The starting design is a 73-residue minibinder against the tRNA threonylcarbamoyladenosine biosynthesis protein TsaE from the Cyanobacteriota/Melainabacteria group. All structures and binding changes here come from computational prediction, not laboratory measurement.

Target sequence: MKKFLTKSAEETVALGEKIGAFLVPNDVVGLFGPLGAGKTTLIQGIAKGLAVRDYVTSPTFIIINEYQGRFPLYHIDLYRLEETKEVEELGIEEYFYKGGICVIEWAEKLEKLLPKQMEAIKLKVISEKEREICLSSGLAQRLK

Starting design: SRRELIRKLRELMEKIVEEVERNSSGGSQRVKFPLNPEDDDDDRFSDEEIEELYREAEEYFRRIREWYRRRRR

Here is the predicted structure of the unmutated complex.
């Protein structure tokens, strides 16, 4: 497990870019943290590291946004889902095994549906511009 | 009314799908929405949540069009 302190949105994007550069098909990354912790900014970086050229954002009215970079990128935002039954009904679990890369906001809503291979990134607000971004061991080992 | 707002939201969602496909690299971007496409009432969401979804969809539609417009210059 490894922690990073970012002092601006640009630093958070840069960290995301480094992460995206090593992600491979069937990687599943869960993002945890409160609103405003920088999850979407980090995802924009990850998408950049995967060479995604499309408009990357995270409006809560979109549950799944599928992009194409070096590999398919499946951006999943569970903010508006209230029950695990909705996860199953919408077929979200299928994305974990479709041969692309999943990045999941509000992944705690998966509960017992969490895929075994999921790595975690936890974000905390430290100050107005500072964020603490903690990578799980599997991600941290790959970053270098 | 709630039904009319849901109808307007679905129309806007269709416009968003078209915009995403027209502008994405090779037409490869896809989006999925929380609303059930076959449920006119969609009781999973309150009236207030439907209004919020509509506002978010309007803002997204405006931003994605502006973003791609700037790239064409």
């Amino acid at each position: 497990m490894k922690k990073f302190l970012t002092k601006s949105a640009e630093e958070t994007v840069a960290l995301g870019e480094k992460i995206g550069a090593f992600l491979v098909p069937n990687d599943v990354v869960g993002l945890f943290g409160p609103l405003g912790a920088g999850k979407t900014t980090l995802i924009q970086g990850i998408a950049k590291g995967l060479a995604v050229r499309d408009y990357v954002t995270s409006p809560t009215f979109i549950i799944i946004n599928e992009y194409q970079g070096r590999f398919p990128l499946y951006h999943i935002d569970l903010y508006r889902l209230e029950e695990t039954k909705e996860v199953e009904e919408l077929g979200i679990e299928e994305y974990f095994y479709k041969g692309g890369i999943c990045v999941i906001e509000w992944a705690e809503k998966l509960e017992k549906l969490l895929p075994k291979q999921m790595e975690a990134i936890k974000l905390k607000v430290i100050s107005e511009k500072e964020r603490e971004i903690c990578l799980s061991s599997g991600l941290a080992q790959r970053l270098k | 009314s709630r039904r009319e707002l849901i109808r307007k939201l679905r129309e806007l969602m269709e416009k968003i799908v078209e915009e995403v496909e027209r502008n994405s690299s090779g037409g490869s971007q896809r989006v999925k929405f929380p609303l059930n496409p076959e449920d006119d009432d969609d009781d999973r969401f309150s009236d207030e949540e439907i209004e919020e979804l509509y506002r978010e969809a309007e803002e997204y539609f405006r931003r994605i069009r502006e973003w791609y417009r700037r790239r064409r210059r």

Target residues are always marked as such; all others belong to the binder. The binder's strand pairs with a target strand, Arg30 and Lys32 making backbone hydrogen bonds to target Ile63, Ile64 and Glu66. Ile16, Phe33, Leu53, Ala57 and Tyr60 gather around target Phe61, which lies in a loop. The second helix offers Glu52 and Glu56 to target Arg80 and, farther along, lies against target Asp54 and Tyr55. Each variant is compared with the working design, the best so far.

## Variant 1: E52Q and R71A

Problem: Which way does predicted affinity move with E52Q and R71A?

Solution: Downward, so the working design stays. In the second helix, neutral Gln52 gives up the salt bridge to target Arg80, while Ala71 loses the hydrogen bond to the backbone of target Arg53. Either loss could be responsible.

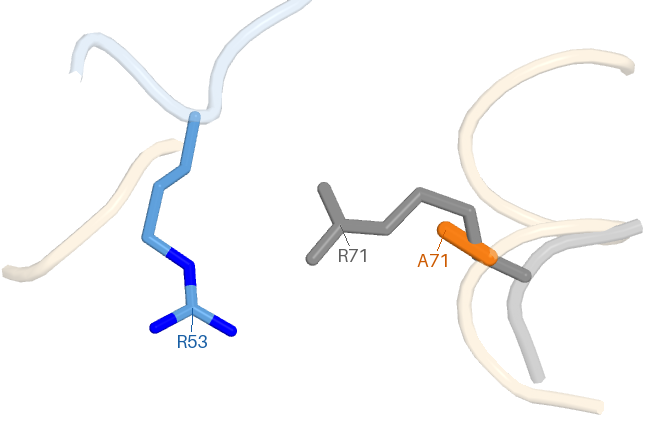
R71A beside target Arg53, with the old side chain gray, the new one orange and the target's residues blue. In every panel, a dashed line is a polar contact in that particular model; some don't hold up in repeat predictions, and the text doesn't count them.

## Variant 2: E49K

Problem: If you try E49K, what do you expect for binding?

Solution: A predicted decline. Glu49 in the second helix only grazes target Arg80, whereas lysine forms a salt bridge with target Glu82. However, Glu56 loses a hydrogen bond to target Thr60, and Tyr60 and Arg63 come away from target Tyr55. The new charge pair seems to cost more elsewhere than it brings, and the edit is dropped.

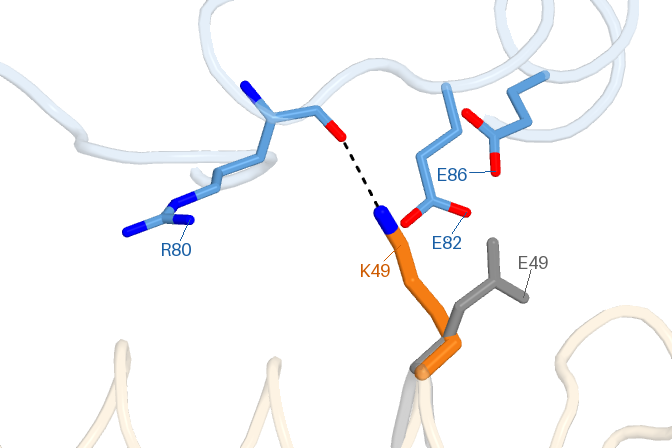
E49K with target Arg80, Glu82 and Glu86, the old binder laid onto the new pose.

## Variant 3: S24P and E56Q

Problem: Do S24P and E56Q strengthen modelled binding?

Solution: No, it is predicted to be far weaker, and both are dropped. Beforehand, loop residue Ser24 brushes target Asp54, and Glu56 bonds to target Thr60, Phe61 and Arg80. The variant cannot be placed reliably, so its contacts are unknown. Proline may distort the loop, and glutamine lacks the charge for a salt bridge.

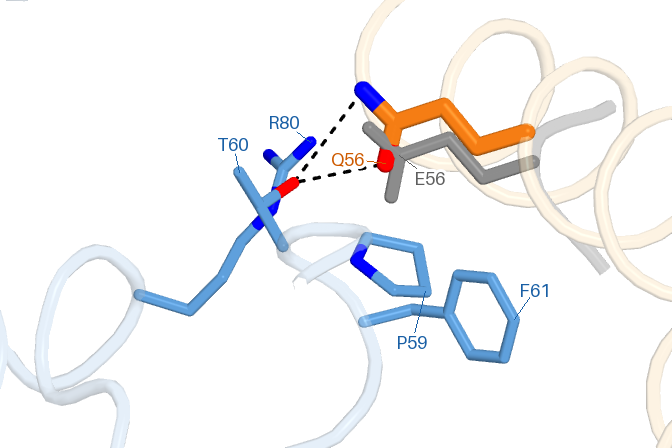
E56Q with target Pro59, Thr60, Phe61 and Arg80.

## Variant 4: N23R and E56D

Problem: Is predicted binding enhanced by N23R with E56D?

Solution: No, it is essentially unaltered, and the working design stands. Position 23 in the first helix hardly meets target Asp54 with either residue. The shorter Asp56 loses the hydrogen bonds to the target backbone but keeps one to target Thr60 and the salt bridge to target Arg80, which may be enough here.

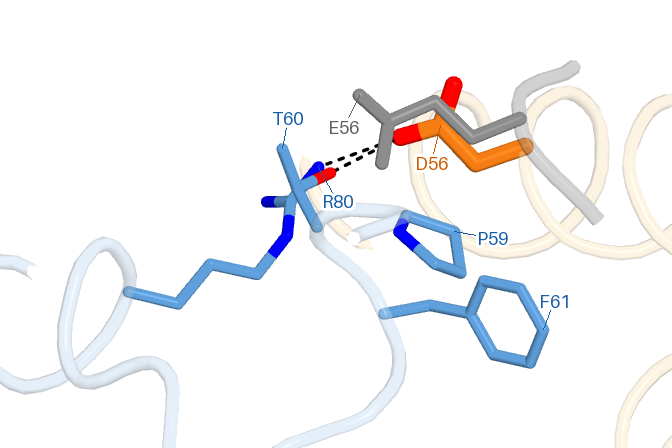
E56D with target Pro59, Thr60, Phe61 and Arg80.

## Variant 5: E56D and R63Y

Problem: Where does computed affinity go with E56D and R63Y?

Solution: Downward, so neither is kept. Asp56 still pairs with target Arg80 but now has no hydrogen bond to target Thr60. Along the same helix, Tyr63 only skims target Tyr55, where arginine rested, and Tyr60 loses that ring too. Comparison with variant 4 casts suspicion on R63Y, although it is not tested alone.

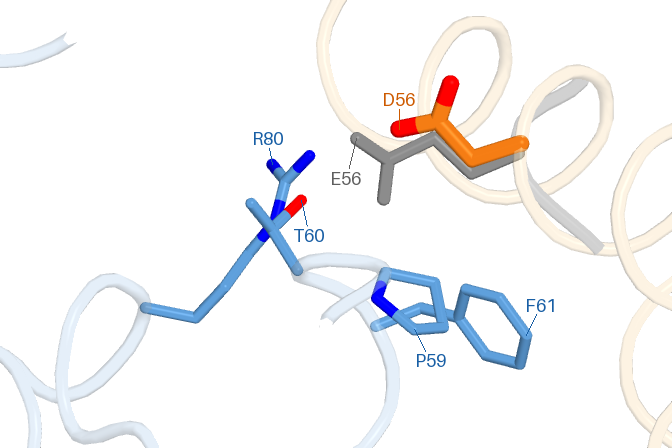
E56D beside target Pro59, Thr60, Phe61 and Arg80.

## Variant 6: P34A

Problem: What outcome for binding would you anticipate from P34A?

Solution: A predicted improvement, and this becomes the working design. Just past the strand, Pro34 lies against target Phe61 and Ile63 but has no backbone NH to donate. Alanine keeps those contacts, reaches target Arg80 and forms a backbone hydrogen bond with target Phe61. The freed NH probably extends the strand pairing.

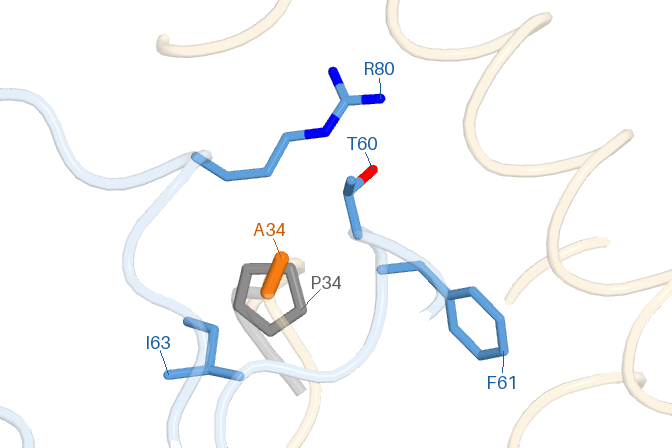
P34A with target Thr60, Phe61, Ile63 and Arg80.

## Variant 7: Q29H and L53I

Problem: Do Q29H and L53I strengthen predicted binding?

Solution: Yes, and both are carried forward. On the strand, His29 preserves glutamine's contacts with target Asn65 and Tyr67 and also leans on target Asp54. In the second helix, Ile53 meets target Phe61 and Arg80 as leucine did. Phe45 settles against target Arg80, though Glu56 loses its hydrogen bond to target Phe61. Closer packing may explain the gain, but neither edit can claim it alone.

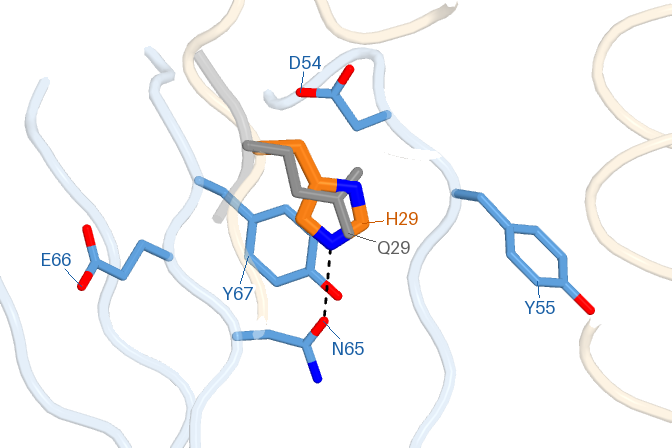
Q29H with target Asp54, Tyr55, Asn65, Glu66 and Tyr67.

## Variant 8: K32L and E56M

Problem: Is modelled binding enhanced by K32L with E56M?

Solution: No, it is greatly diminished, and both are discarded. Leu32 loses lysine's backbone pairing with target Ile63 and Ile64 and its hydrogen bond to target Tyr95. Met56 still touches target Pro59 and Phe61 but forfeits the polar bonds to target Thr60 and Arg80. Hydrophobic contact appears a poor substitute at one or both sites.

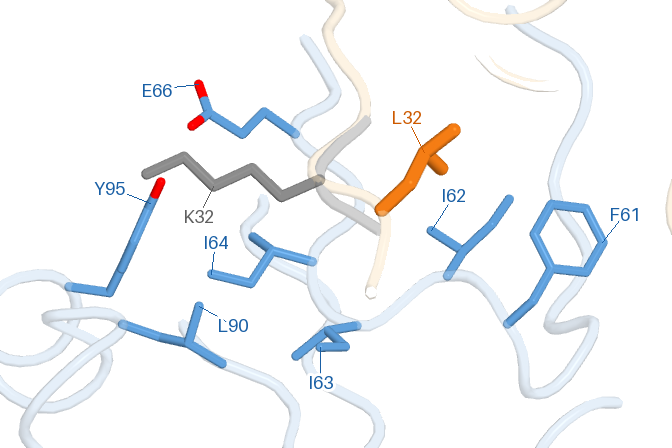
K32L with target Phe61, Ile62, Ile63, Ile64 and Tyr95.

## Variant 9: S24L

Problem: In which direction does S24L move predicted affinity?

Solution: Sharply downward, so serine stays. Ser24 has only a glancing contact with target Asp54, and leucine finds no lasting partner. The contacts do not explain so large a fall; perhaps the loop needs a small polar residue to hold its shape.

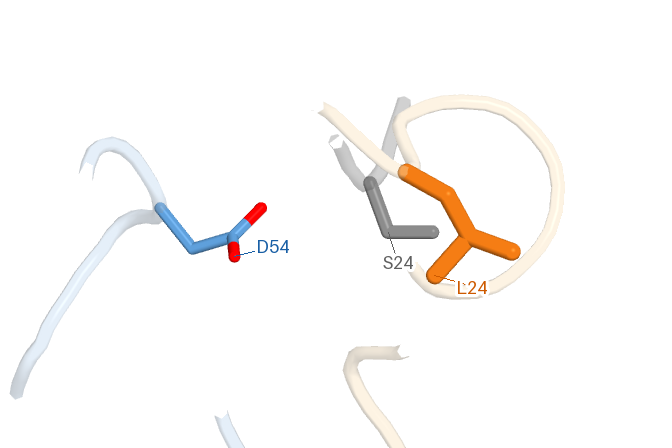
S24L beside target Asp54.

## Variant 10: I16V and S28Q

Problem: If you try I16V and S28Q, what do you expect?

Solution: Essentially no change in predicted binding, and neither is adopted. In the first helix, the shorter Val16 falls out of contact with target Phe61. In the loop, Gln28 rests on target Gln68 as serine did. The contact from Ile16 seems dispensable in this setting.

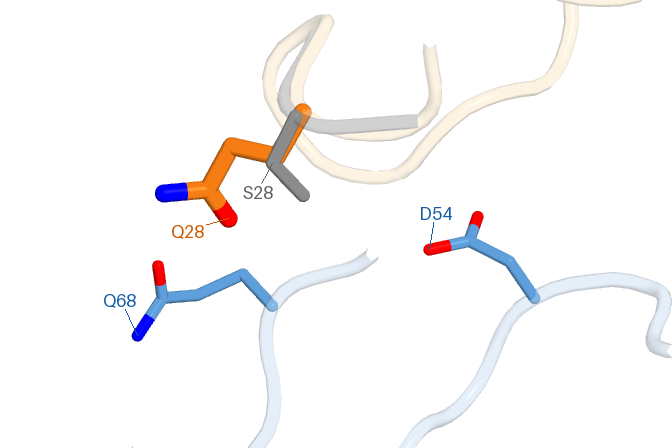
S28Q with target Asp54 and Gln68.

## Variant 11: I64L

Problem: Does I64L strengthen computed binding?

Solution: No, it stays about the same, and Ile64 remains. Both isomers reach from the second helix to target Tyr55, suggesting that this ring accepts either branching pattern. Arg71 picks up a hydrogen bond to the backbone of target Arg53, without evident benefit.

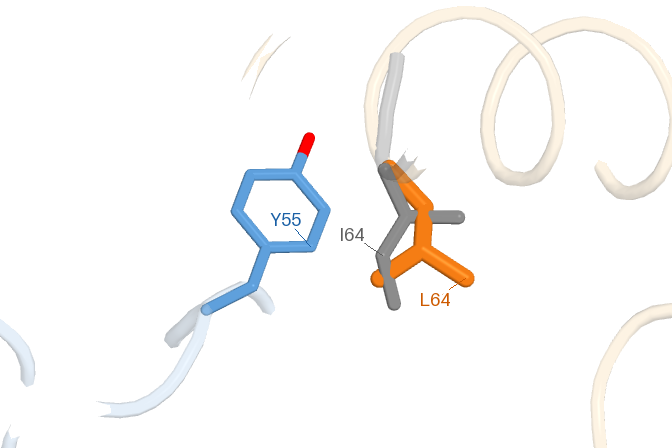
I64L beside target Tyr55.

## Variant 12: R30L and K32M

Problem: Is predicted binding enhanced by R30L with K32M?

Solution: No, it falls steeply, and the working design stands. Leu30 touches target Ile62 but loses arginine's salt bridge and backbone pairing with target Glu66. Met32 keeps its backbone bonds but not the hydrogen bond to target Tyr95, and His29 lets go of target Asp54 and Asn65. The basic side chains may help hold the strand in place.

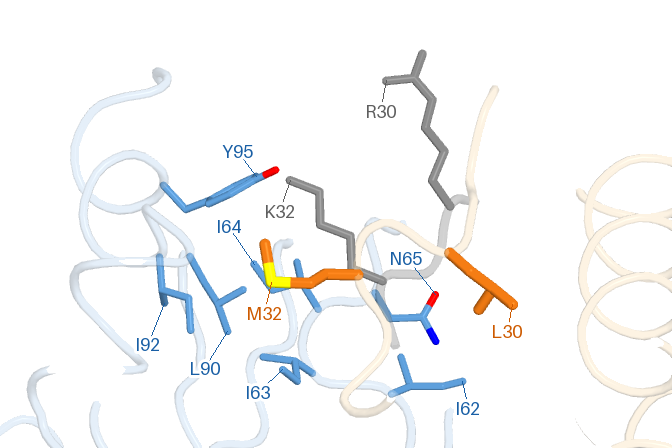
K32M and R30L with target Ile62, Ile63, Ile64, Asn65 and Tyr95.

## Variant 13: S24K and S28N

Problem: Which way does modelled affinity move with S24K and S28N?

Solution: Far downward, so both serines stay. Lys24 goes well beyond serine's light touch, contacting target Asp54 and Tyr67 and hydrogen bonding to target Asn65 and Glu66. Asn28, meanwhile, leaves target Gln68. Added contacts are no guarantee of a gain, and replacing Ser24 may again upset the loop.

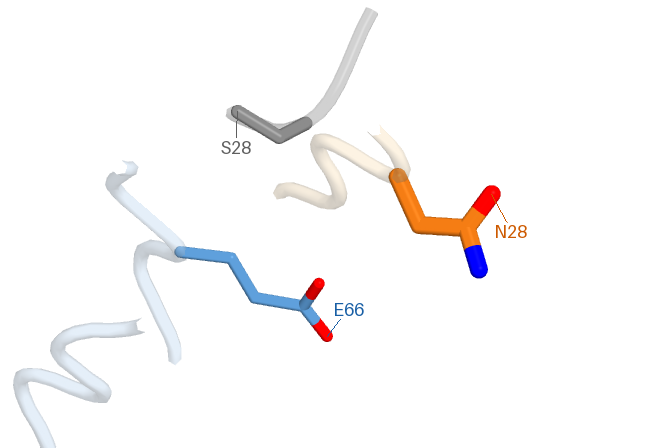
S28N beside target Glu66, the old binder laid onto the new pose.

## Variant 14: R63T and Y68I

Problem: What would you anticipate from R63T and Y68I?

Solution: A decline in predicted binding, so neither is kept. Thr63 turns a marginal contact with target Tyr55 into a hydrogen bond. Later in the helix, Ile68 loses everything tyrosine offered: hydrogen bonds to target Asp54 and the backbone of target Tyr55, and packing against the latter. That loss probably outweighs the gain.

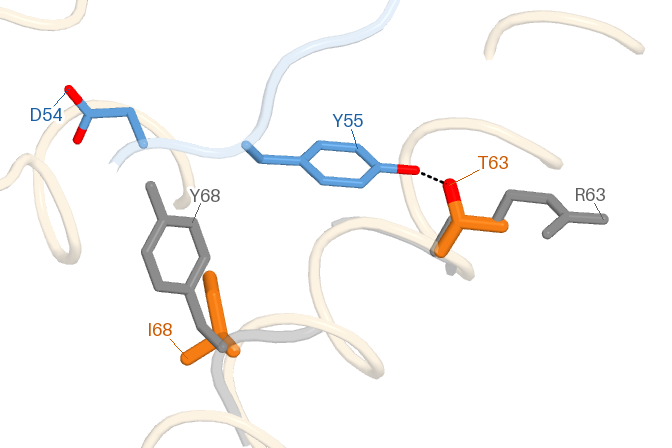
Y68I and R63T with target Asp54 and Tyr55.

## Variant 15: K32W and I64V

Problem: Do K32W and I64V strengthen modelled binding?

Solution: No, it is predicted to weaken, and both are dropped. Trp32 maintains the strand pairing but hydrogen bonds to target Glu66 instead of target Tyr95. Val64 still meets target Tyr55, with less bulk than isoleucine. The changed partner, the smaller side chain or both could matter.

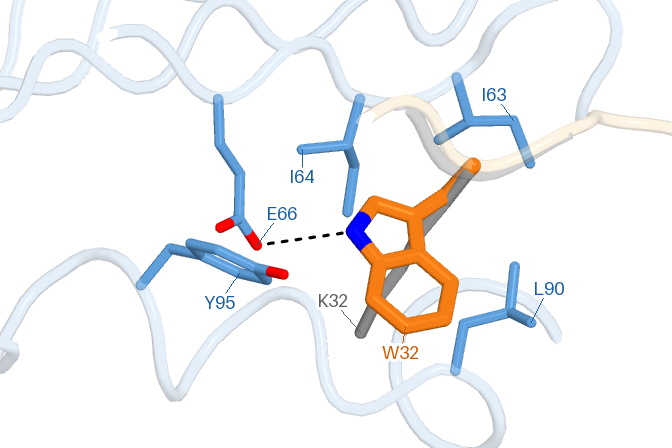
K32W with target Ile63, Ile64, Glu66, Leu90 and Tyr95.

## Variant 16: M13L and S25P

Problem: Is computed binding enhanced by M13L with S25P?

Solution: Yes, and both join the working design. From the first helix, Leu13 reaches target Phe61, where methionine had no stable contact. Pro25 surrenders serine's backbone hydrogen bond to target Asp54, but Ser28 gains backbone pairing with target Gln68. Fuller burial of the aromatic ring, a stiffer loop or both may be at work.

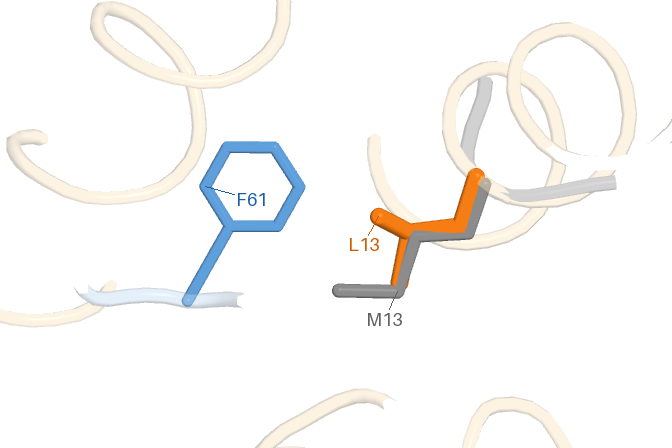
M13L beside target Phe61.

## Variant 17: I64M

Problem: Where does predicted affinity go with I64M?

Solution: Nowhere much, so isoleucine stays. Methionine lies against target Tyr55 just as isoleucine does. Together with I64L, this suggests that hydrophobic bulk matters more here than exact shape.

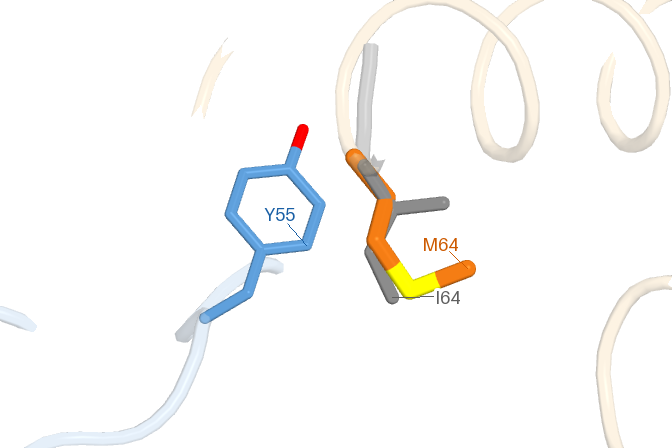
I64M beside target Tyr55.

## Variant 18: S28G and L35I

Problem: If you try S28G and L35I, what do you expect?

Solution: Essentially no change in predicted binding, and neither loop edit is adopted. Gly28 loses serine's hydrogen bonds to target Asp54 and Gln68, and Arg30 loses its salt bridge to target Glu66. Perhaps in compensation, Ser24 bonds to target Asp54 and Pro25 meets target Arg53. Neither residue at position 35 holds a contact with the target.

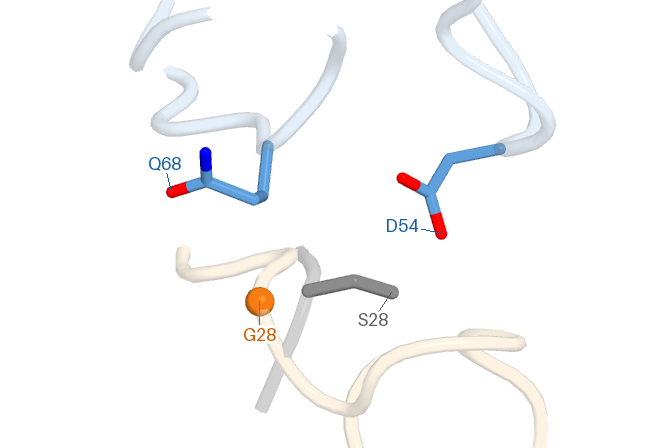
S28G with target Asp54 and Gln68.

## What this target wants

The best design is variant 16, carrying M13L, S25P, Q29H, P34A and L53I. It is predicted to bind far better than the start, with a confidently modelled interface.

Final design: SRRELIRKLRELLEKIVEEVERNSPGGSHRVKFALNPEDDDDDRFSDEEIEEIYREAEEYFRRIREWYRRRRR

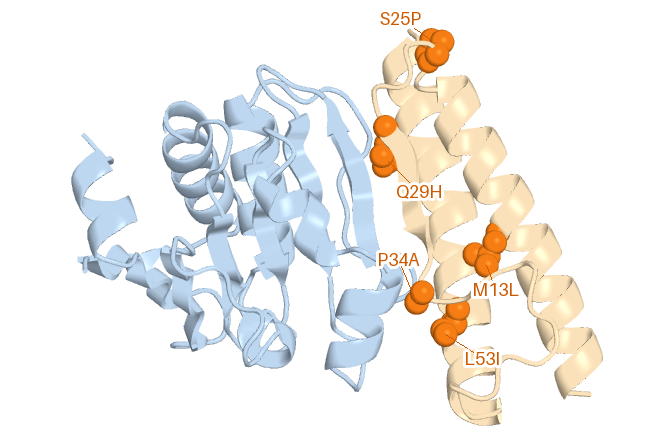
The whole final complex, with the target pale blue, the binder pale orange and side chains that differ from the start as orange spheres.

The predictions favor a binder strand that pairs along the target from its Phe61 to its Gln68, with a free backbone NH at position 34. They favor keeping Arg30 and Lys32, whose polar ends reach target Glu66 and Tyr95. Around target Phe61 they favor hydrophobic cover, supplied by Leu13, Ile16, Phe33, Ile53, Ala57 and Tyr60.

On the second helix, the preferred pattern is acids at positions 52 and 56 facing target Arg80, isoleucine, leucine or methionine at 64 against target Tyr55, and Tyr68 offering both a ring and a hydroxyl to target Asp54 and Tyr55.

The predictions argue against replacing Ser24 with proline or a bulky residue, and against lysine at 49. They also discourage hydrophobic replacements at 30 and 32, neutralizing the acids at 52 and 56, and removing Tyr68, though those warnings rest on paired edits.